# Minibinder variants against a Sporomusaceae NUDIX domain-containing protein

The target was a NUDIX domain-containing protein from Sporomusaceae.

Target sequence: MQQRVAALIVKKGKVLIARRSEGRTQAGLWEFPWGTCNQDEAPEACLERNFVDVMGLNVSIGGRFALRSYGDLRLLAYWAQWQEGNFSLSGHDELAWAGPEELSSYEFMPMDVFLVEKLIRQGMGGTASDSKAIGG

Starting binder sequence: NNYKFKDKKEREKIEEILDEIVEIYKNTPPEDKAEAIDEFLETISDRELFLVTKMVASDKSGLSPEIRKLLEKVLKPKR

Predicted starting complex, target first:
């Protein structure tokens, strides 16, 4: 089972999504930032290496939001609180901050559709500041 | 790097998790097994998920061949 980690990066009740650049497979589809784990890598180490060390994102990693298997791949999605600063994501040509109600207007990579559906149903509860308003 | 339990209580917890995975697999209709396993795995910690996966991948786990084969099908550890 290959493990893939995704970050639900939250800022003021919105989550960061990114559009795949030209020249990539499925260019123009939207996704959450993600990376793959090494064979012996624990999920927390995988998250830190991919998002903090490789992507240089200034986030605080929170709890796990979702787990879903797709054949020999396991997707693990985590809450991440945006701290501050500017950033860009290599391999993406557009970034957007989207609320749960806005997510249905974007076309997502197939593997991200489950996360989007769960976010729409549950809202930003748990680790987002808006979770207090939603029922956390 | 390689897996190591903090203590005997942690080992016993991991063994309980593996038993639960086996029970879910055996008692769930074929078309629902993957979803049922994912729902259970969502309830355990990242450390627990790491340890169960490493234990199933290890030839030194002491798991019976039948149980290992079942768990490999479910957890699909990297080789």
């Amino acid at each position: 089972m290959q493990q893939r980690v995704a970050a639900l990066i939250v800022k003021k009740g919105k989550v960061l999504i990114a559009r795949r650049s030209e020249g990539r497979t499925q260019a123009g589809l939207w996704e959450f930032p993600w990376g793959t784990c090494n064979q012996d890598e624990a999920p927390e180490a995988c998250l830190e290496r991919n998002f903090v060390d490789v992507m240089g994102l200034n986030v605080s990693i929170g709890g796990r939001f979702a787990l879903r298997s797709y054949g020999d791949l396991r997707l693990l999605a985590y809450w991440a609180q945006w701290q501050e600063g500017n950033f860009s994501l290599s391999g993406h040509d557009e970034l957007a901050w989207a609320g749960p109600e806005e997510l249905s207007s974007y076309e997502f990579m197939p593997m991200d559709v489950f996360l989007v559906e769960k976010l729409i149903r549950q809202g930003m509860g748990g680790t987002a500041s808006d979770s207090k308003a939603i029922g956390g | 790097n390689n897996y190591k339990f903090k203590d005997k209580k942690e080992r016993e917890k991991i063994e309980e998790i593996l038993d639960e995975i086996v029970e879910i697999y055996k008692n769930t209709p074929p078309e629902d097994k993957a979803e049922a396993i994912d729902e259970f795995l969502e309830t355990i910690s990242d450390r627990e998920l790491f340890l169960v996966t490493k234990m199933v991948a290890s030839d030194k786990s002491g798991l019976s061949p039948e149980i290992r084969k079942l768990l490999e099908k479910v957890l699909k550890p990297k080789r």

Structures and outcomes were computed rather than measured, with each edit's effect inferred from a model's assessment of the predicted interface.

## Candidate 1: p.Ile44Leu

The loop edit p.Ile44Leu made the design less likely to bind, by the model, so the starting sequence remained the incumbent. The binder's Ile44 had hydrogen-bonded through its backbone to target Arg64, whereas the candidate could not be placed reliably. Leucine offers the same backbone groups, so side-chain branching may have mattered for the loop's shape.

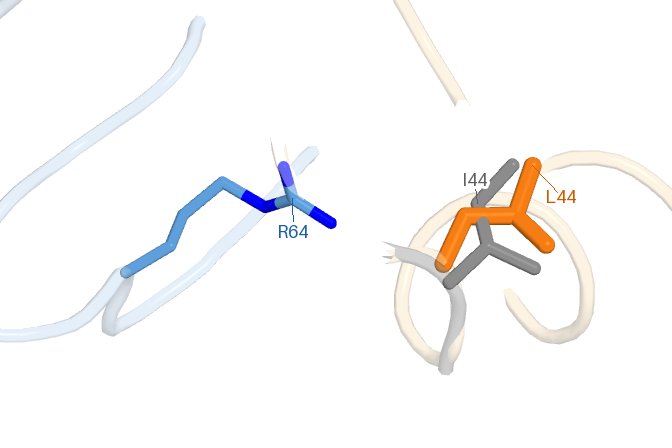
The edit p.Ile44Leu beside target Arg64, with the old side chain gray, the new one orange and the target blue. Each close-up shows one of several predicted models, with close polar atoms joined by dashes; the text goes by what most predictions agree on, which may be fewer bonds.

## Candidate 2: p.Asp38Ile

With p.Asp38Ile in helix 2, the model found binding far less likely. The binder's Asp38 had rested against target Leu67, Arg68 and Ser69, hydrogen-bonding to that serine's backbone and side chain. An isoleucine side chain cannot form those bonds, which probably explains why no dependable pose emerged.

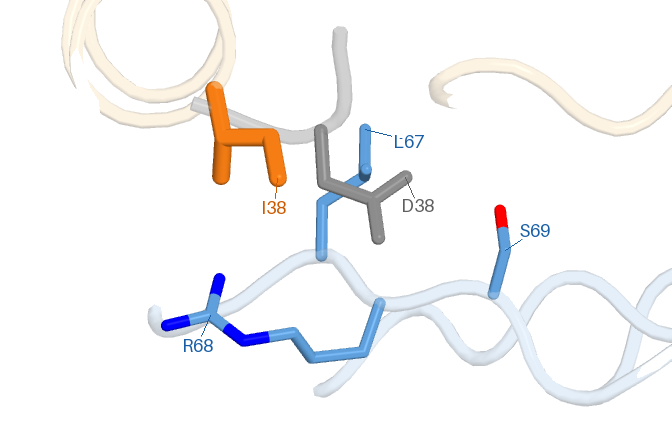
The edit p.Asp38Ile with target Leu67, Arg68 and Ser69.

## Candidate 3: p.Asn1Gln, p.Lys54Leu and p.Lys78Pro

Combining p.Asn1Gln, p.Lys54Leu and p.Lys78Pro left the design far less likely to bind, by the model. Binder Asn1 had grazed target Asp40, with which binder Lys54 in helix 3 formed a salt bridge, while Lys78 in the binder's tail lay against target Met1 and Gln39. The candidate's placement was uncertain. Losing the charge pair or stiffening the tail could have been responsible.

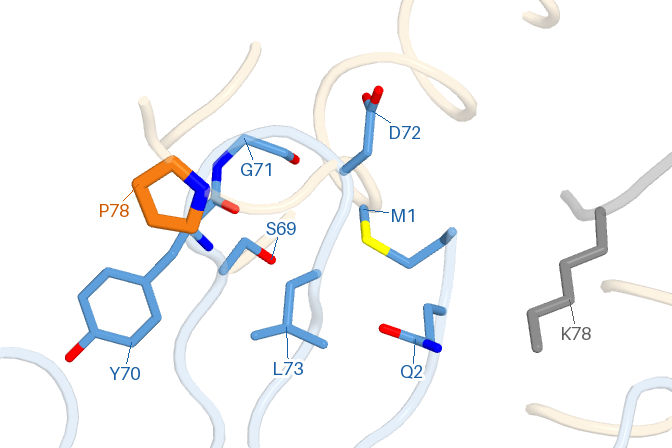
The edit p.Lys78Pro, laid onto the incumbent's pose, near target Met1, Gln2 and Ser69 through Leu73.

## Candidate 4: p.Lys78Val

The tail edit p.Lys78Val left predicted binding about as likely as before and was not kept. Valine met target Met1 and Gln39 just as lysine had, suggesting that this contact did not need a positive charge.

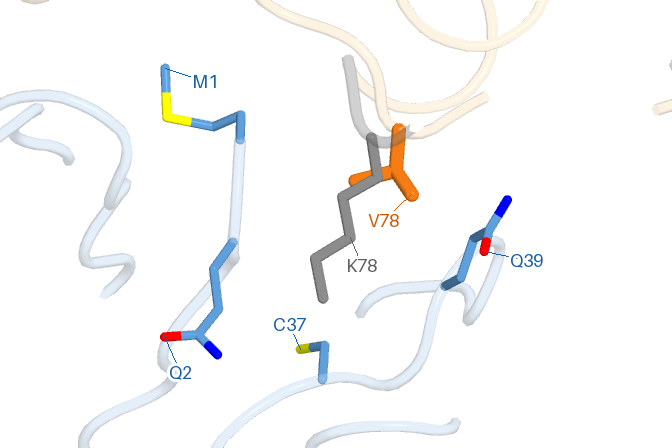
The edit p.Lys78Val with target Met1, Gln2, Cys37 and Gln39.

## Candidate 5: p.Glu35Asp, p.Thr53Ser and p.Lys76His

The candidate carrying p.Glu35Asp, p.Thr53Ser and p.Lys76His was more likely to bind, by the model, and became the incumbent. Binder positions 35 (helix 2) and 53 (helix 3) had lacked lasting contacts. Now Asp35 formed a salt bridge with target Arg68, and Ser53 brushed target Arg74.

In the binder's tail, His76 lay against target Met1, Gly71 and Asp72, giving up the lysine's hydrogen bonds to the first two and its salt bridge to the third. Binder Pro77 gained packing against target Ser69 and a backbone hydrogen bond with target Gly71, although binder Arg79 came near the like-charged target Arg68. A reseated tail may have helped, but no single edit could be credited.

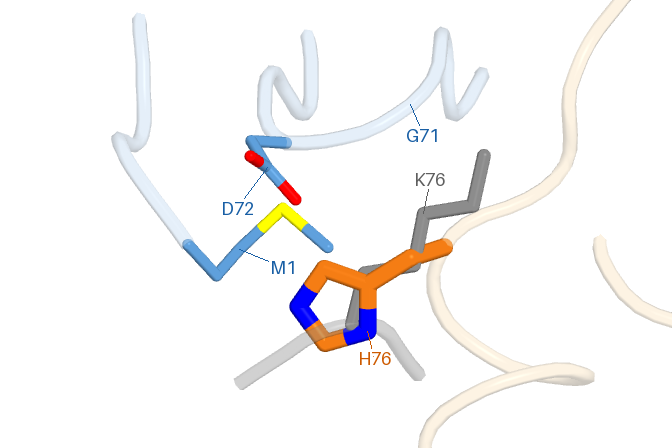
The edit p.Lys76His with target Met1, Gly71 and Asp72, the old binder laid onto the new pose.

## Candidate 6: p.Asp35Tyr

Binding became far less likely in the model after p.Asp35Tyr. The binder's aspartate had paired with target Arg68, and the tyrosine variant had no trustworthy pose. This part of helix 2 may suit an acidic side chain better than a bulky neutral ring.

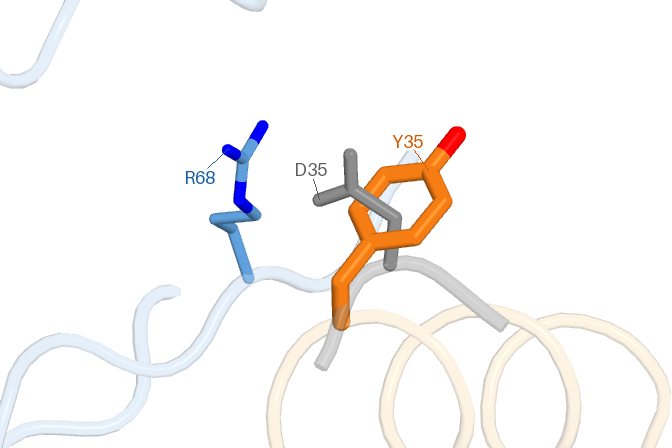
The edit p.Asp35Tyr beside target Arg68.

## Candidate 7: p.Asp35Gln and p.Ile44Glu

Together, p.Asp35Gln and p.Ile44Glu made predicted binding far less likely. The first removed the charge facing target Arg68, and the second put a charge on the loop residue whose backbone had bonded to target Arg64. Either could have unsettled the interface, and the predicted complex was too uncertain to distinguish them.

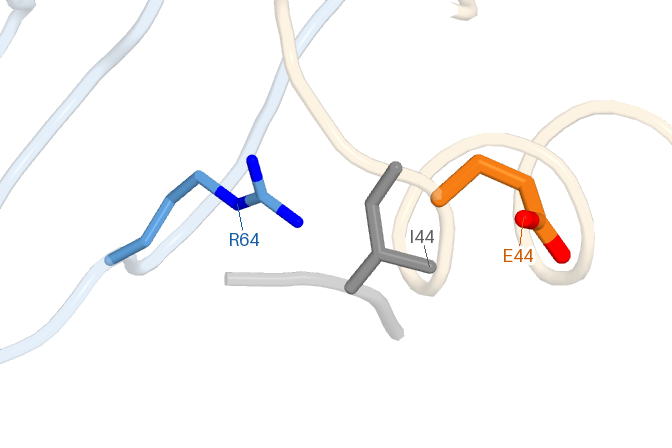
The edit p.Ile44Glu beside target Arg64.

## Candidate 8: p.Arg79Trp

The model judged p.Arg79Trp, at the binder's C terminus, far less likely to bind. Despite the like charges, binder Arg79 had packed against target Arg68, as well as touching target Tyr70 and hydrogen-bonding to the backbone of target Ser69. The candidate found no convincing placement, perhaps because a rigid indole could not fit where the flexible arginine had.

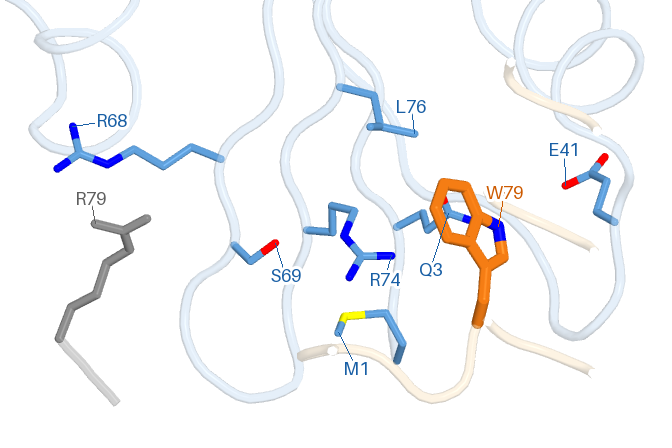
The edit p.Arg79Trp, laid onto the incumbent's pose, with target residues including Arg68, Ser69 and Arg74.

## Candidate 9: p.Ile67Lys

With p.Ile67Lys in helix 4, the design was far more likely to bind, by the model, and replaced the incumbent. Neither residue made a persistent contact with the target, so the contacts did not explain the gain. Lysine may have suited the binder's own surface or fold better.

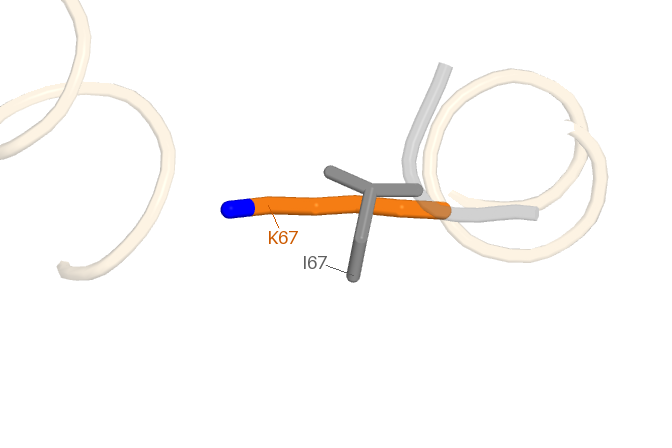
The edit p.Ile67Lys, with no target residue close enough to be drawn.

## Candidate 10: p.Ser45Trp and p.Leu75Gln

The pair p.Ser45Trp and p.Leu75Gln made binding far less likely in the model. In the binder's loop, Ser45 had skimmed target Arg64, whereas tryptophan lay against target Ser131 and Lys132, and binder Asp46 picked up target Ile134. In helix 4, binder Gln75 lost the backbone hydrogen bond to target Arg74 and made only glancing contacts.

Packing also disappeared between binder Leu49 and target Arg74, and between binder Pro77 and target Ser69. New contacts near the target's C terminus apparently did not compensate for those lost along its strands.

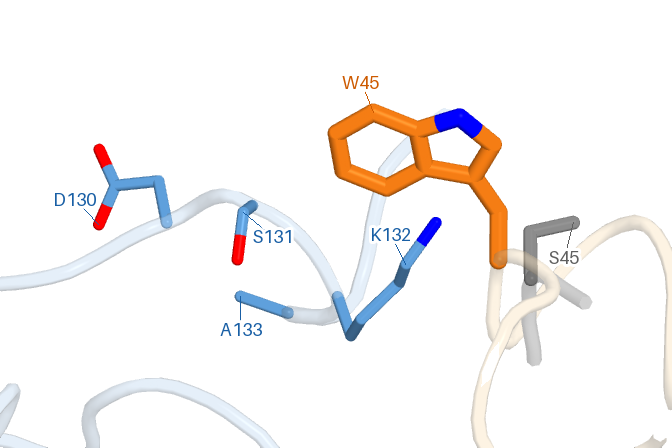
The edit p.Ser45Trp with target Asp130, Ser131, Lys132 and Ala133.

## Candidate 11: p.Asn2Phe and p.Leu75Phe

By the model, p.Asn2Phe with p.Leu75Phe was far less likely to bind. Binder position 2 had no stable target contact before or after. Binder Phe75 packed against target Arg74 in place of the earlier backbone hydrogen bond. Binder His76 gained a backbone bond to target Met1, but binder Pro77 lost its hold on target Ser69 and Gly71. The larger ring at 75 may have displaced the tail, although that edit was not tested alone.

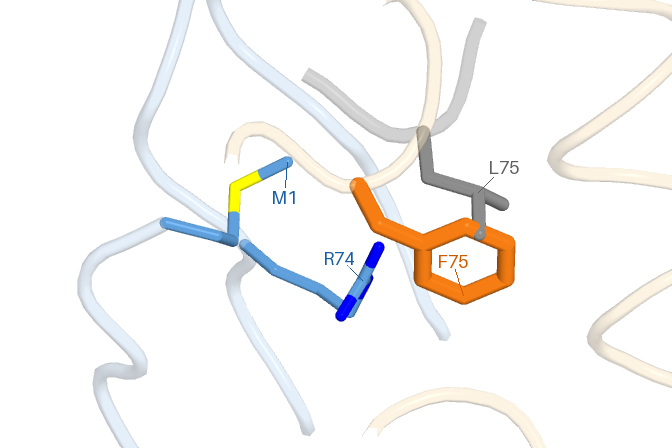
The edit p.Leu75Phe with target Met1 and Arg74, the old binder laid onto the new pose.

## Candidate 12: p.Leu49Glu and p.Leu75Phe

Pairing p.Leu49Glu with p.Leu75Phe sharply lowered the modelled likelihood of binding. Both binder leucines had met target Arg74, Leu49 by packing from helix 3 and Leu75 through a backbone hydrogen bond. Glutamate can pair with arginine, yet no reliable complex formed. Lost nonpolar packing may have contributed, but so may the phenylalanine shared with the previous candidate.

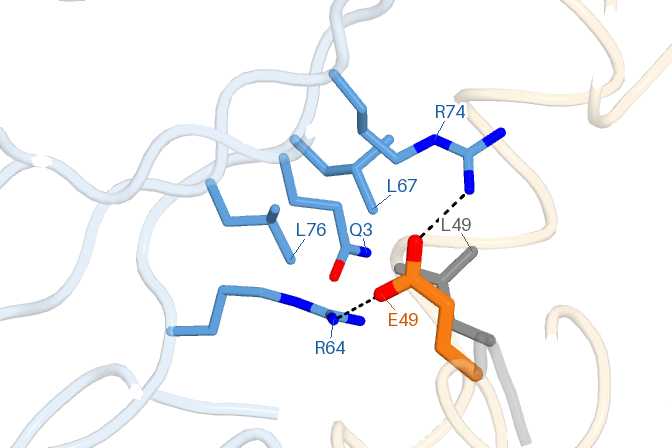
The edit p.Leu49Glu with target Gln3, Arg64, Leu67, Arg74 and Leu76.

## Candidate 13: p.Glu42Trp and p.Ser45Tyr

After p.Glu42Trp and p.Ser45Tyr, the design was far less likely to bind, by the model. Binder Glu42 in helix 2 had hydrogen-bonded with target Arg64 and Leu67, packed against Ala66 and Leu67, and formed a salt bridge with target Lys118. Binder Ser45 had only brushed target Arg64. The new pose was unresolved, and two large rings may have crowded this stretch of the target.

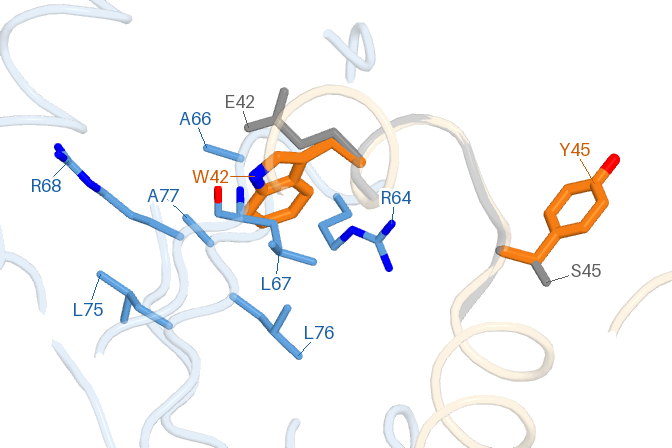
The edits p.Glu42Trp and p.Ser45Tyr, laid onto the incumbent's pose, with target residues including Arg64, Ala66 and Leu67.

## Candidate 14: p.His76Lys

The reversion p.His76Lys made no appreciable difference to the predicted likelihood of binding, and histidine stayed. Lysine kept the packing against target Met1, Gly71 and Asp72 and restored the salt bridge to Asp72. That charge pair apparently added little, and candidate 5's gain probably owed more to its other edits.

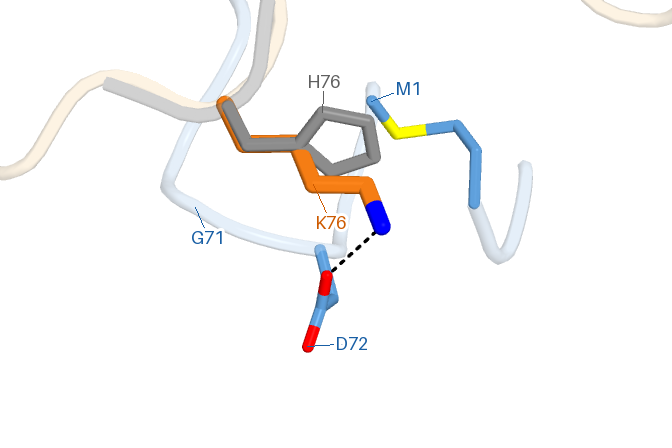
The edit p.His76Lys with target Met1, Gly71 and Asp72.

## Candidate 15: p.Asn2Thr, p.Ile44Tyr and p.Phe50Asn

The model rated the combination of p.Asn2Thr, p.Ile44Tyr and p.Phe50Asn far less likely to bind. In the incumbent, Asn2 had no regular target partner, Ile44 bonded through its backbone to target Arg64, and Phe50 in helix 3 lightly touched target Asp40. The candidate could not be positioned with confidence. Replacing two hydrophobic residues might have disturbed the loop and adjoining helix.

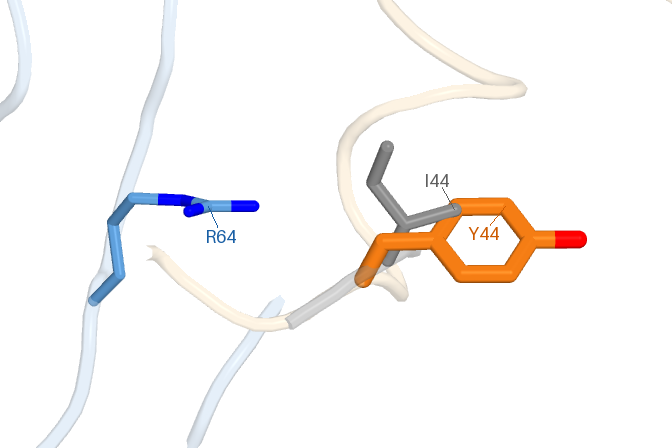
The edit p.Ile44Tyr, laid onto the incumbent's pose, beside target Arg64.

## Candidate 16: p.Glu42His and p.Val74Ala

The edits p.Glu42His and p.Val74Ala made binding more likely, by the model, and both were carried forward. Binder His42 kept the backbone bond to target Arg64, added hydrogen bonds to that arginine and to the backbone of target Phe65, and packed along target Arg64 through Leu67. The glutamate's bonds to target Leu67 and Lys118 disappeared, as did the salt bridge between binder Asp35 and target Arg68.

Binder position 74, in helix 4, had no sustained target contact as either residue. The histidine's broader fit was a plausible cause, but a contribution from alanine could not be excluded.

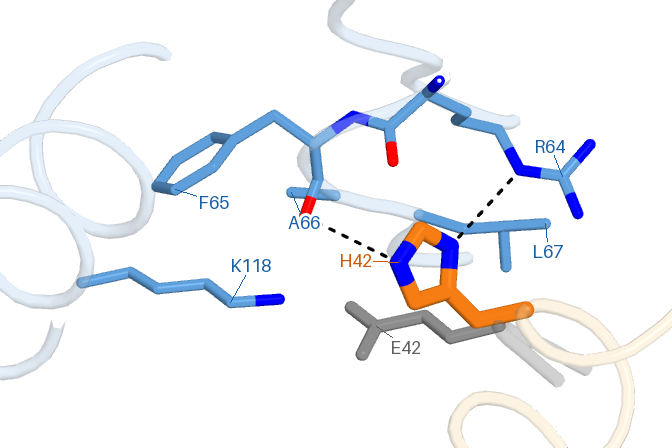
The edit p.Glu42His with target Arg64, Phe65, Ala66, Leu67 and Lys118.

## Candidate 17: p.Leu41Val and p.Ser45Asp

Predicted binding was far less likely with p.Leu41Val and p.Ser45Asp. Binder Leu41 in helix 2 had packed against target Leu67 and made a backbone hydrogen bond to target Arg64, which binder Ser45 grazed. No credible pose remained. Valine is shorter and less suited to helices, so it may have weakened that packing, while aspartate may have altered the loop.

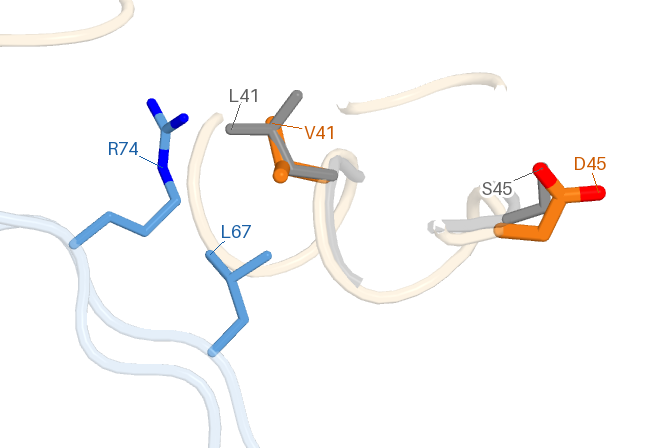
The edits p.Leu41Val and p.Ser45Asp, laid onto the incumbent's pose, with target Leu67 and Arg74.

## Candidate 18: p.Asp38Asn, p.Leu49Gly and p.Leu75Ala

A candidate bearing p.Asp38Asn, p.Leu49Gly and p.Leu75Ala was far less likely to bind, by the model. The edits neutralized the binder's partner for target Ser69, removed the side chain lying against target Arg74 and Leu76, and shortened the residue whose backbone bonded to Arg74. Any of these could have caused the resulting uncertain placement, and glycine may also have destabilized helix 3.

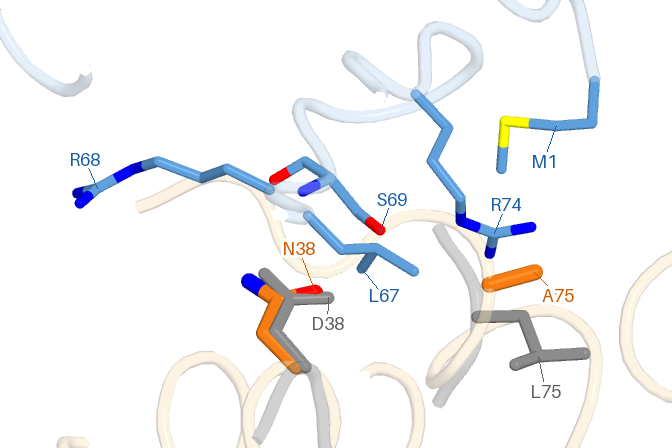
The edits p.Asp38Asn and p.Leu75Ala, laid onto the incumbent's pose, with target Met1, Leu67, Arg68, Ser69 and Arg74.

## Candidate 19: p.Lys54Tyr and p.Arg79Gln

Introducing p.Lys54Tyr and p.Arg79Gln left the design far less likely to bind in the model. Binder Lys54 had formed a salt bridge with target Asp40, and binder Arg79 had engaged target Arg68 through Tyr70. The candidate's pose was doubtful, suggesting that any relief from repulsion near target Arg68 was outweighed by losses at one or both sites.

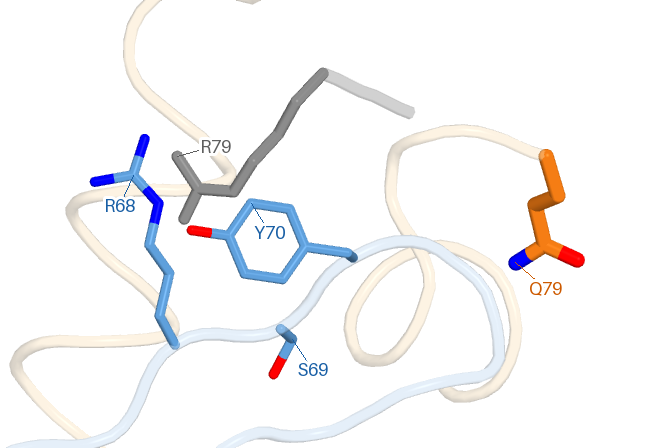
The edit p.Arg79Gln, laid onto the incumbent's pose, with target Arg68, Ser69 and Tyr70.

## The final design

Candidate 16 was the best overall, with a confidently predicted interface, and was far more likely to bind than the start, by the model. It carried p.Glu35Asp, p.Glu42His, p.Thr53Ser, p.Ile67Lys, p.Val74Ala and p.Lys76His.

Final binder sequence: NNYKFKDKKEREKIEEILDEIVEIYKNTPPEDKADAIDEFLHTISDRELFLVSKMVASDKSGLSPEKRKLLEKALHPKR

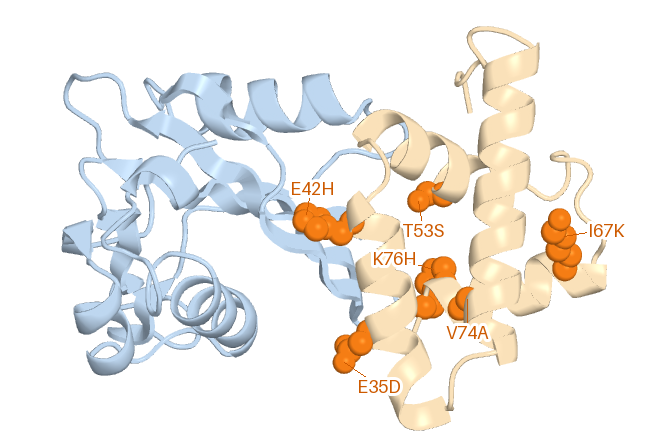
The final complex, with the target pale blue, the binder pale orange and side chains that differ from the start as orange spheres.

## What the predictions favored

Along target Arg64 through Ser69, the predictions favored a binder with a hydrogen-bonding aspartate at 38, leucine at 41, histidine at 42 and isoleucine at 44. In the binder's helix 3, Asp46 paired with target Arg64 and Tyr78, Lys54 with target Asp40, and Ser53 with target Arg74. Nonpolar Leu49 covered target Arg74 and Leu76, and Phe50 covered target Asp40 through Pro43. None of these helix 3 positions was edited alone.

The preferred tail kept backbone bonds from binder Leu75 and Pro77 to target Arg74 and Gly71, respectively, and ended in arginine. It tolerated lysine or histidine at 76 and lysine or valine at 78. Elsewhere on the binder, the model favored lysine at 67 and an acidic residue at 35, although neither held a steady target contact in the final complex.

The predictions argued against isoleucine at binder position 38, leucine at 44 and large aromatics at 35 or 79. Aromatics at 45 or 75 and tryptophan at 42 also fared poorly, though they were only tried alongside other edits.